The surface covered by this binder, on a bacterial N-acetyltransferase domain-containing protein, is built partly from strands and partly from loops. The strands present aromatic and aliphatic side chains alongside an arginine, while the loops mix leucine and valine with histidines and glutamates. The binder is a nanobody of 112 residues that meets this surface with its three complementarity-determining regions (CDRs) and part of its framework.

Target sequence: MEYFLKKLSYQETIALYNQIQEEFTAYGFGAYAVEEKVTGAFIGFVGLHNVTFEVDFAPTVEILWRLLPEFWGRGYATEAAVACLNYAKEELKLKEVVSFTSLFNKRSEHVMQKIGMTRIKEFNHPLVEPEHSLYRHVLYKIVL

Starting nanobody: EVQLVESGGGLVQAGGSLRLSCVASGILLIFYDTAWYRQPPGNERDWVATIMDDVTSYADSVKGRFTVSRDNAKNTLYLQMNSLEPEDTATYYCWDLNFQIWGQGTLVTVSS

Backbone model:
């Protein structure tokens, strides 16, 4: 991890972008490295997943983001998510995407609201064990 | 290619301890939700422990004895198993929820 953070560059970010588009087709998952424009620092990932597990809103495509903790609270997740939604609309021609997180993840839920997604419902995540404290999730959706 | 590789299994006497490791490649574990499962001989896989959003959760049968943790610098998920019982004998698997992929497993045998 330390080595990748020190060597990650704008060119590596672009190369990863092209690879991610191929992986989205093959594996139902695509992620983009998020990099701060001024410094080139690696911040985290934003991505699209096919949702194929057994829920009433599947099959669909999920948008998600994961940032390193030192970059939380700076608007980076919102900025990255908006860019990813534009890509989903313009390049992938998707008509809608969803997002979901545990009920306790208010930071991610706030980002969903800020990028214009609408709260749909709560649900139990079928791949999370019922005994897990984060079993209950909230679902958001946006029409592109 | 995303891969999970478990190690650290072996033979241990009841009351002993082992630490299992799951080294990930192709993903950074800090960003994803991962779990340990186990498959006792002749049985189905049972959930053991999960780390999701840095929150840990455990099956009742292992609470207080097992601890899941992650070393982000080594991109490795750990399962520290203490006070082992013969019922803990199983092949232990690392699993990633986001990619829905399994490791190949590591065998733990707890003898009386």
């Amino acid at each position: 991890m330390e080595y990748f953070l020190k060597k990650l560059s704008y060119q590596e970010t672009i190369a990863l972008y092209n690879q991610i588009q191929e992986e989205f087709t093959a594996y139902g998952f695509g992620a983009y490295a998020v990099e701060e424009k001024v410094t080139g620092a690696f911040i985290g990932f934003v991505g699209l997943h096919n949702v194929t597990f057994e829920v009433d809103f599947a099959p669909t495509v999920e948008i998600l983001w994961r940032l390193l903790p030192e970059f939380w609270g700076r608007g980076y997740a919102t900025e990255a998510a908006v860019a990813c939604l534009n890509y989903a609309k313009e390049e992938l021609k998707l008509k809608e995407v969803v997002s979901f997180t545990s009920l306790f993840n208010k930071r991610s839920e706030h980002v969903m609201q800020k990028i214009g997604m609408t709260r749909i419902k709560e649900f139990n995540h079928p791949l999370v064990e019922p005994e897990h404290s984060l079993y209950r999730h909230v679902l958001y959706k946006i029409v592109l | 290619e995303v891969q999970l590789v478990e190690s650290g299994g072996g033979l241990v006497q009841a009351g002993g301890s082992l630490r299992l490791s799951c080294v990930a490649s192709g993903i950074l574990l800090i960003f994803y939700d991962t779990a340990w499962y186990r498959q006792p001989p002749g049985n189905e896989r049972d959930w053991v422990a999960t780390i999701m959003d840095d929150v840990t959760s455990y099956a009742d049968s292992v609470k207080g004895r097992f601890t899941v943790s992650r070393d982000n610098a080594k991109n490795t998920l750990y399962l520290q198993m203490n006070s082992l019982e013969p019922e803990d004998t199983a092949t232990y698997y690392c699993w990633d929820l986001n990619f829905q992929i399994w490791g190949q497993g590591t065998l733990v045998t707890v003898s009386s």

All structures and binding effects here are computed estimates, which only experiment could confirm. Residues are numbered sequentially along each chain, without an antibody numbering scheme. Each mutant is made from the best design so far, called the current lead, and compared with it.

Let's talk about F31W, in the binder's CDR1. It is predicted to leave binding about the same. The original phenylalanine lies against target F42, G44, F45, R66, L67 and L68, and makes a backbone hydrogen bond to R66. With tryptophan the nanobody shifts, keeping target F45 and R66 but exchanging the rest for I20, A31, V46, G47, H49 and L64, with a hydrogen bond to H49. Binder G26 and L28 gain contacts, while binder Y32, D53 and F99 lose theirs. The gains and losses appear to cancel, and the starting design remains the current lead.

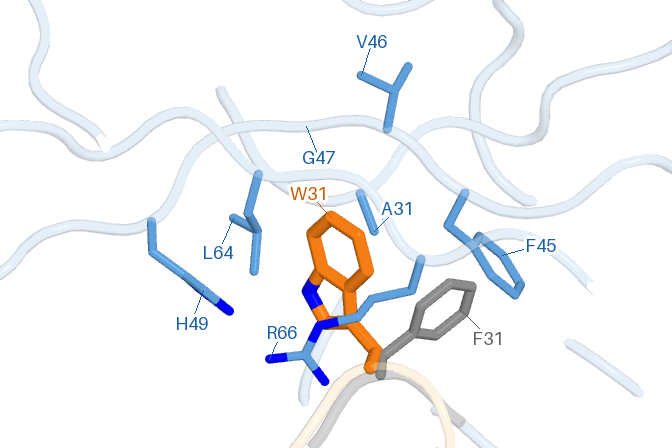
F31W with the old binder laid onto the new pose, showing the old side chain in gray, the new one in orange and target residues including F45, H49, L64 and R66 in blue. In every panel, a dashed line is a polar contact in that particular model; the text goes by what most predictions agree on, which may be fewer bonds.

If L97R is tested, it should come out behind the current lead. Binder L97, in CDR3, rests against H125 and L127 in a target loop. The arginine mutant cannot be placed reliably on the target, so its contacts are unknown. A plausible reading is that a long, charged side chain is a poor partner for a spot where leucine meets leucine. L97 stays.

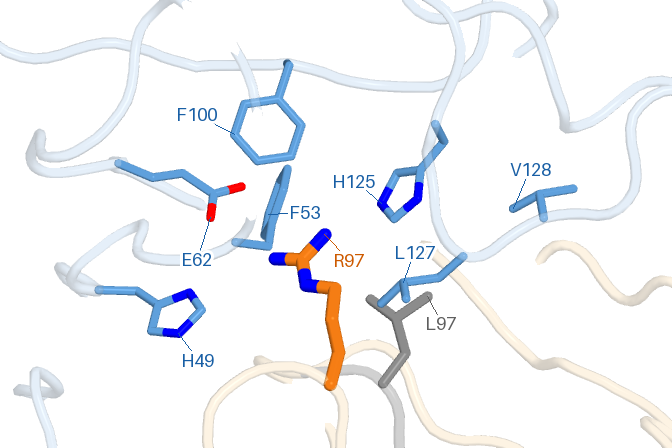
L97R, with target residues including H49, E62, H125, L127 and V128.

Swapped into the current lead, L97W greatly impairs predicted binding. Again the leucine's contacts with target H125 and L127 give way to a complex too uncertain to interpret. Tryptophan is uncharged and largely nonpolar, so charge alone cannot account for both results at this position. Size and shape probably matter too, and the swap is dropped.

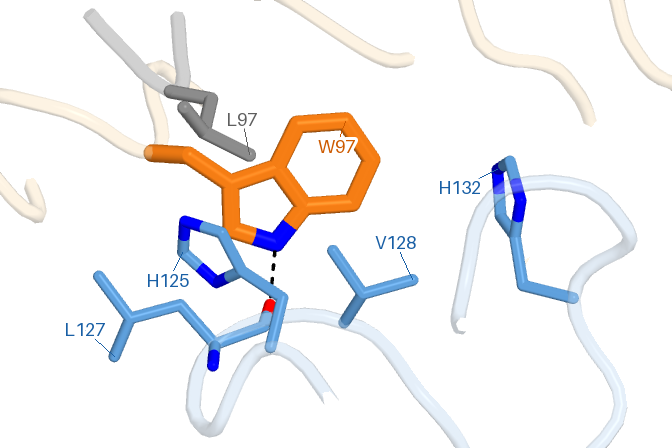
L97W, with target H125, L127, V128 and H132.

Consider Y32F, in CDR1. It is predicted to help binding. The binder's tyrosine lies against target F29, whereas the phenylalanine lies against target F45, which binder F31 also touches. Removing the hydroxyl leaves a ring that is easier to bury, and this may let the neighboring binder phenylalanines share one hydrophobic patch. The mutant becomes the current lead.

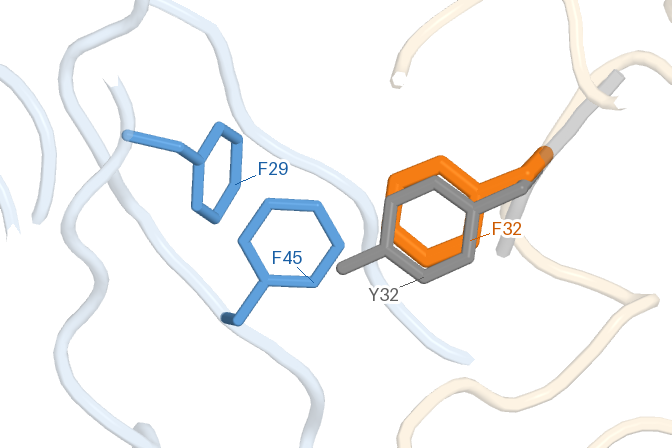
Y32F, with target F29 and F45.

If L97R is tested with F32 in place, it should fall far behind the current lead. The binder's leucine now touches target V128 as well as H125 and L127, and the arginine mutant once more has no dependable binding geometry. The change in CDR1 has apparently made this largely nonpolar site no more hospitable to arginine, so leucine is retained.

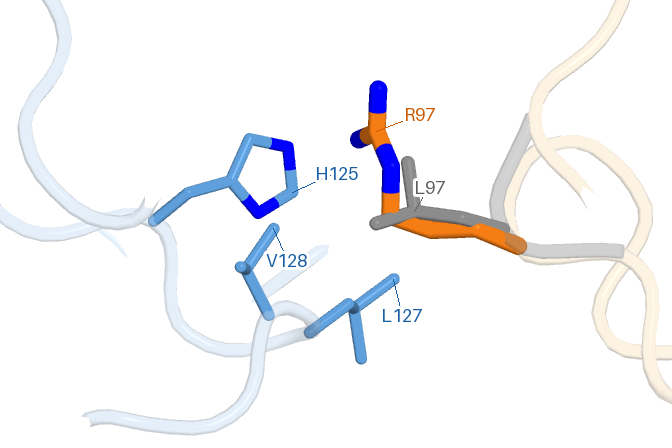
L97R, with target H125, L127 and V128.

Introduced into the current lead, F31W weakens predicted binding. The nanobody shifts, and the tryptophan keeps target F42, F45 and R66, including the backbone hydrogen bond, but loses G44, L67 and L68. In the starting design this swap picked up compensating contacts, and here it finds none. The effect of a swap can thus depend on its neighbors. F31 is kept.

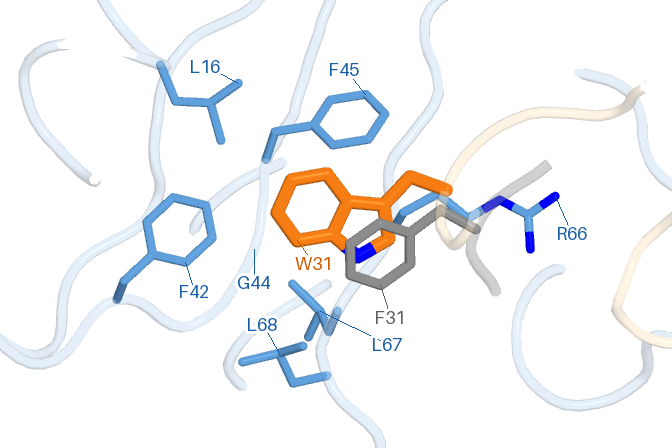
F31W, with target residues including F42, G44, F45, R66, L67 and L68.

Let's turn to D33E, also in CDR1. It is expected to hurt binding. Binder D33 forms a salt bridge with target R66 in the starting design but only grazes it in the current lead. The longer glutamate restores that bridge and reaches target L134. The nanobody also moves: its Y37 and W47 gain contact with target H132, but its W47, M52 and V55 part from target E129, V128 and L134, respectively. The salt bridge seems not to repay the rearrangement, and aspartate stays.

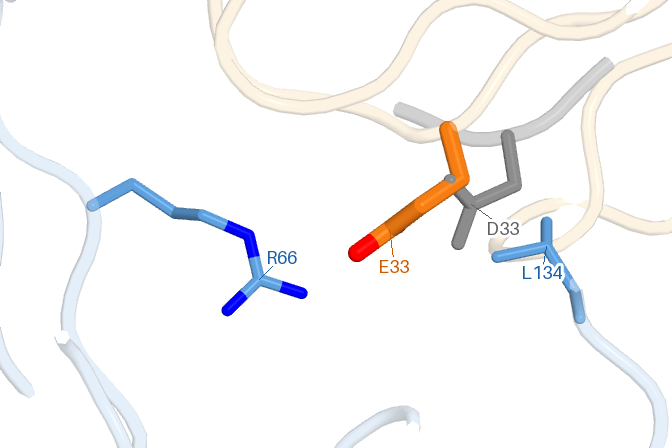
D33E, with target R66 and L134.

If F31E is tested, it should trail the current lead by a wide margin. The binder gives up the ring that spans target F42, G44, F45 and R66 through L68, and no trustworthy arrangement of the complex emerges. A glutamate might in principle pair with target R66, but most of this patch is nonpolar. Losing the ring and burying a charge are both likely costs, and the mutant is set aside.

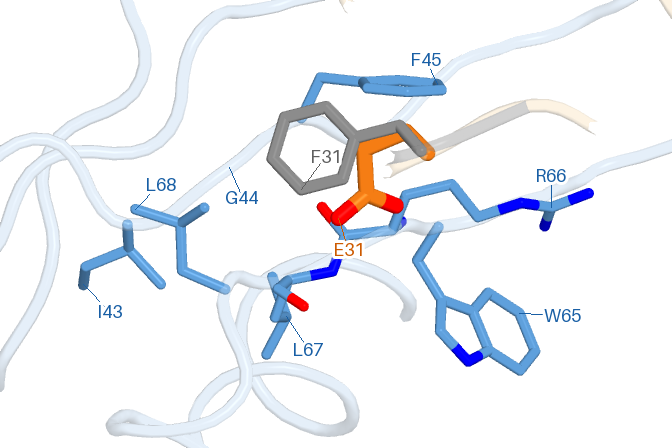
F31E laid onto the earlier design's pose, with target residues including G44, F45, R66, L67 and L68.

Swapped into the current lead, D54G boosts predicted binding. Neither the aspartate nor the glycine at this CDR2 position makes lasting contact with the target. However, the nanobody settles differently, so that binder M52 reaches target H137 and binder D53 forms a hydrogen bond with target N105. Glycine permits backbone angles that other residues disfavor, and it may let the loop place those neighbors better, although removing a negative charge could also contribute. This mutant, carrying Y32F and D54G, becomes the current lead.

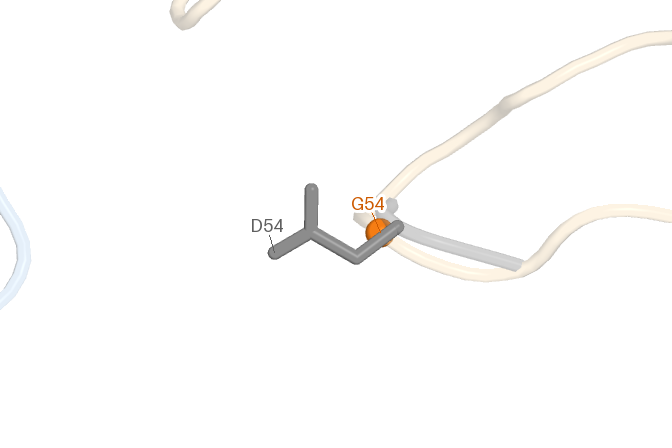
D54G, with no target residue near enough to be drawn.

Let's talk about L97F. It is predicted to hurt binding severely. The phenylalanine touches target L127 and V128, just as the leucine does in the current lead. The losses appear in CDR2, where binder T50 gives up a backbone hydrogen bond to target H132 and binder M52 leaves target H137. The local contacts do not explain so large a drop, though the bigger ring may disturb how the rest of the nanobody sits. Leucine is kept.

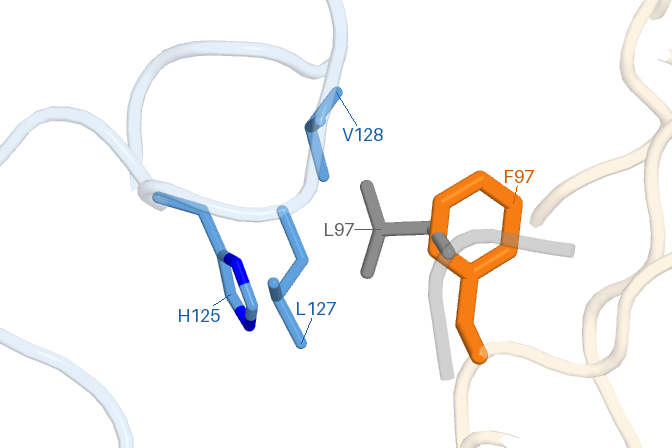
L97F, with target H125, L127 and V128.

If W95L is tested, it should come out far behind the current lead. Binder W95, in CDR3, only brushes target L127. The leucine has no persistent target contact, and nearby binder L97 loses its hold on target V128. These small changes hardly account for the outcome. The tryptophan may support the shape of CDR3 from within the nanobody, and it remains in place.

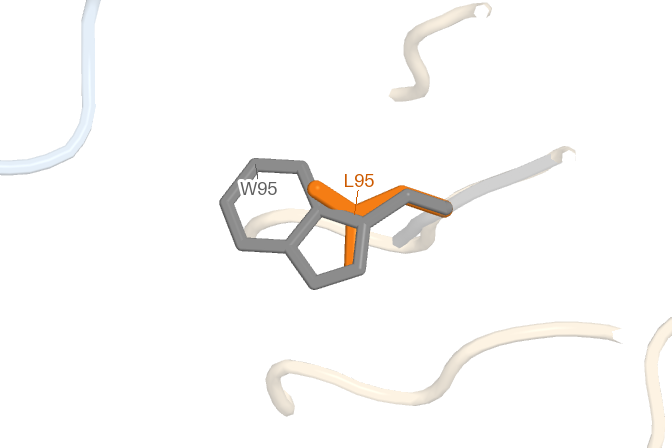
W95L with the old binder laid onto the new pose and no target residue near enough to be drawn.

Placed in the current lead, F31S sharply reduces predicted binding. The phenylalanine's seat against target F42, G44, F45 and R66 through L68 is vacated, and the mutant's position on the target becomes uncertain. Serine is small and uncharged, which suggests that losing the ring is damaging even when no charge is introduced. The swap is not carried forward.

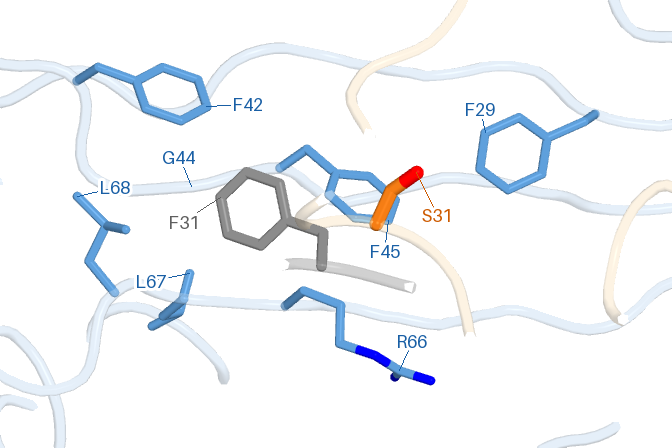
F31S, with target residues including F42, G44, F45, R66, L67 and L68.

Consider I30L, in CDR1. It makes no appreciable difference to predicted binding. The binder's isoleucine skims target L68 and P69, while leucine sits more fully against L68. The two side chains have the same size and similar hydrophobicity, and this apparently peripheral position accepts either. The current lead keeps I30.

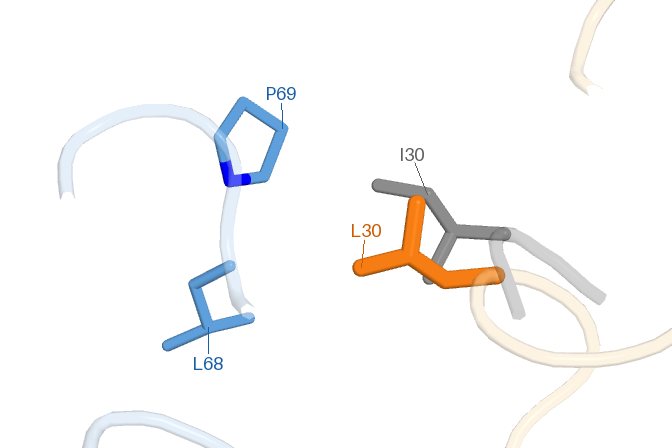
I30L, with target L68 and P69.

If F31V is tested, it should finish far behind the current lead. Valine still touches target F45 and R66, but it loses F42, G44, L67 and L68, along with the backbone hydrogen bond to R66. A new contact between binder M52 and target H132 does not make up the difference. Hydrophobic character alone seems insufficient when the side chain is too short to cover the patch, and F31 stays.

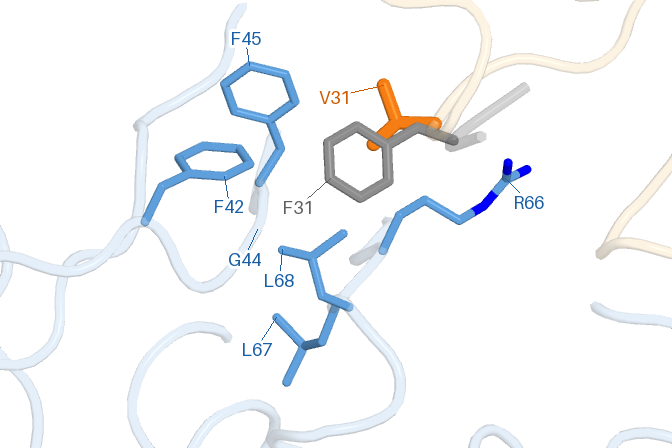
F31V, with target F42, G44, F45, R66, L67 and L68.

Swapped into the current lead, N98L strengthens predicted binding. The asparagine at this CDR3 position makes only glancing contact with target H49 and R66. Leucine nestles against target F29, H49 and L64 and forms a backbone hydrogen bond to H49, although binder L97 loses target V128. A nonpolar side chain probably suits these strand residues better than an amide does, and it leaves the main chain free to supply the polar interaction. The swap is kept.

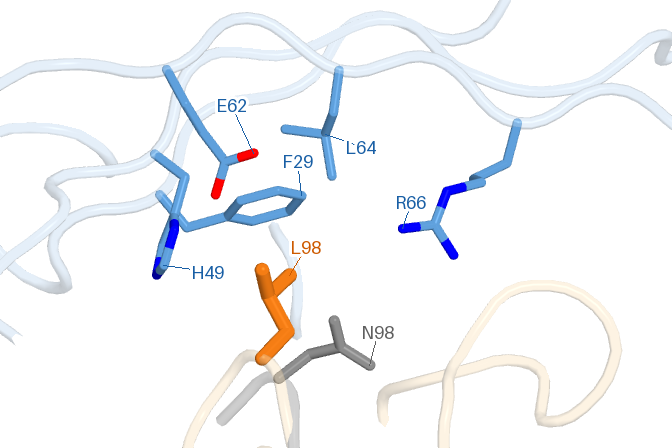
N98L, with target F29, H49, E62, L64 and R66.

The best design overall combines Y32F, D54G and N98L. It is predicted to bind far better than the starting nanobody, and its interface is modelled with confidence.

Final nanobody: EVQLVESGGGLVQAGGSLRLSCVASGILLIFFDTAWYRQPPGNERDWVATIMDGVTSYADSVKGRFTVSRDNAKNTLYLQMNSLEPEDTATYYCWDLLFQIWGQGTLVTVSS

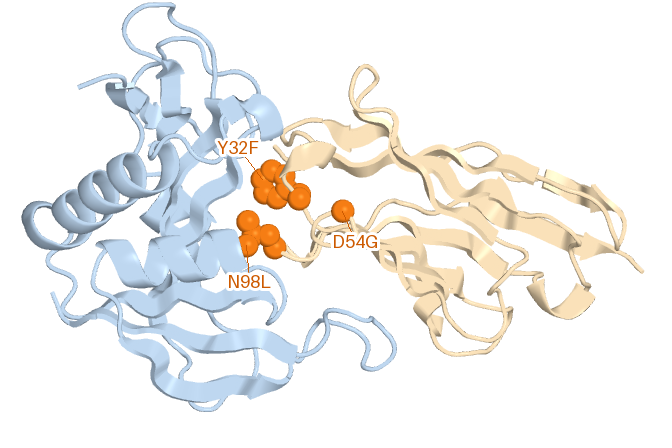
The whole final complex, with the target in pale blue, the binder in pale orange and the side chains that differ from the start as orange spheres.

On the target's strands, the predictions favor closely fitted hydrophobic side chains. Binder position 31 does best with phenylalanine, which covers the patch around target F45 and R66 and makes a backbone hydrogen bond there. Small or acidic replacements fare far worse, and tryptophan at best breaks even. Phenylalanine at binder position 32 and leucine at 98 extend the nonpolar coverage, while binder F99 rests on target F29.

On the target's loops, the predictions favor leucine at binder position 97 against target L127, with tryptophan retained at 95 despite its scant contact. They also favor glycine at 54, with binder M52 lying against target V128, L134 and H137 and binder D53 hydrogen-bonded to target N105. Binder Y37 and W47 meet target E129, and binder T50, V55 and S57 gather around target H132, though no mutant probes these positions. The swaps to avoid are those that put an aromatic ring or arginine at binder position 97, shrink 31 or 95, or lengthen 33 to gain a salt bridge at the apparent expense of the fit elsewhere.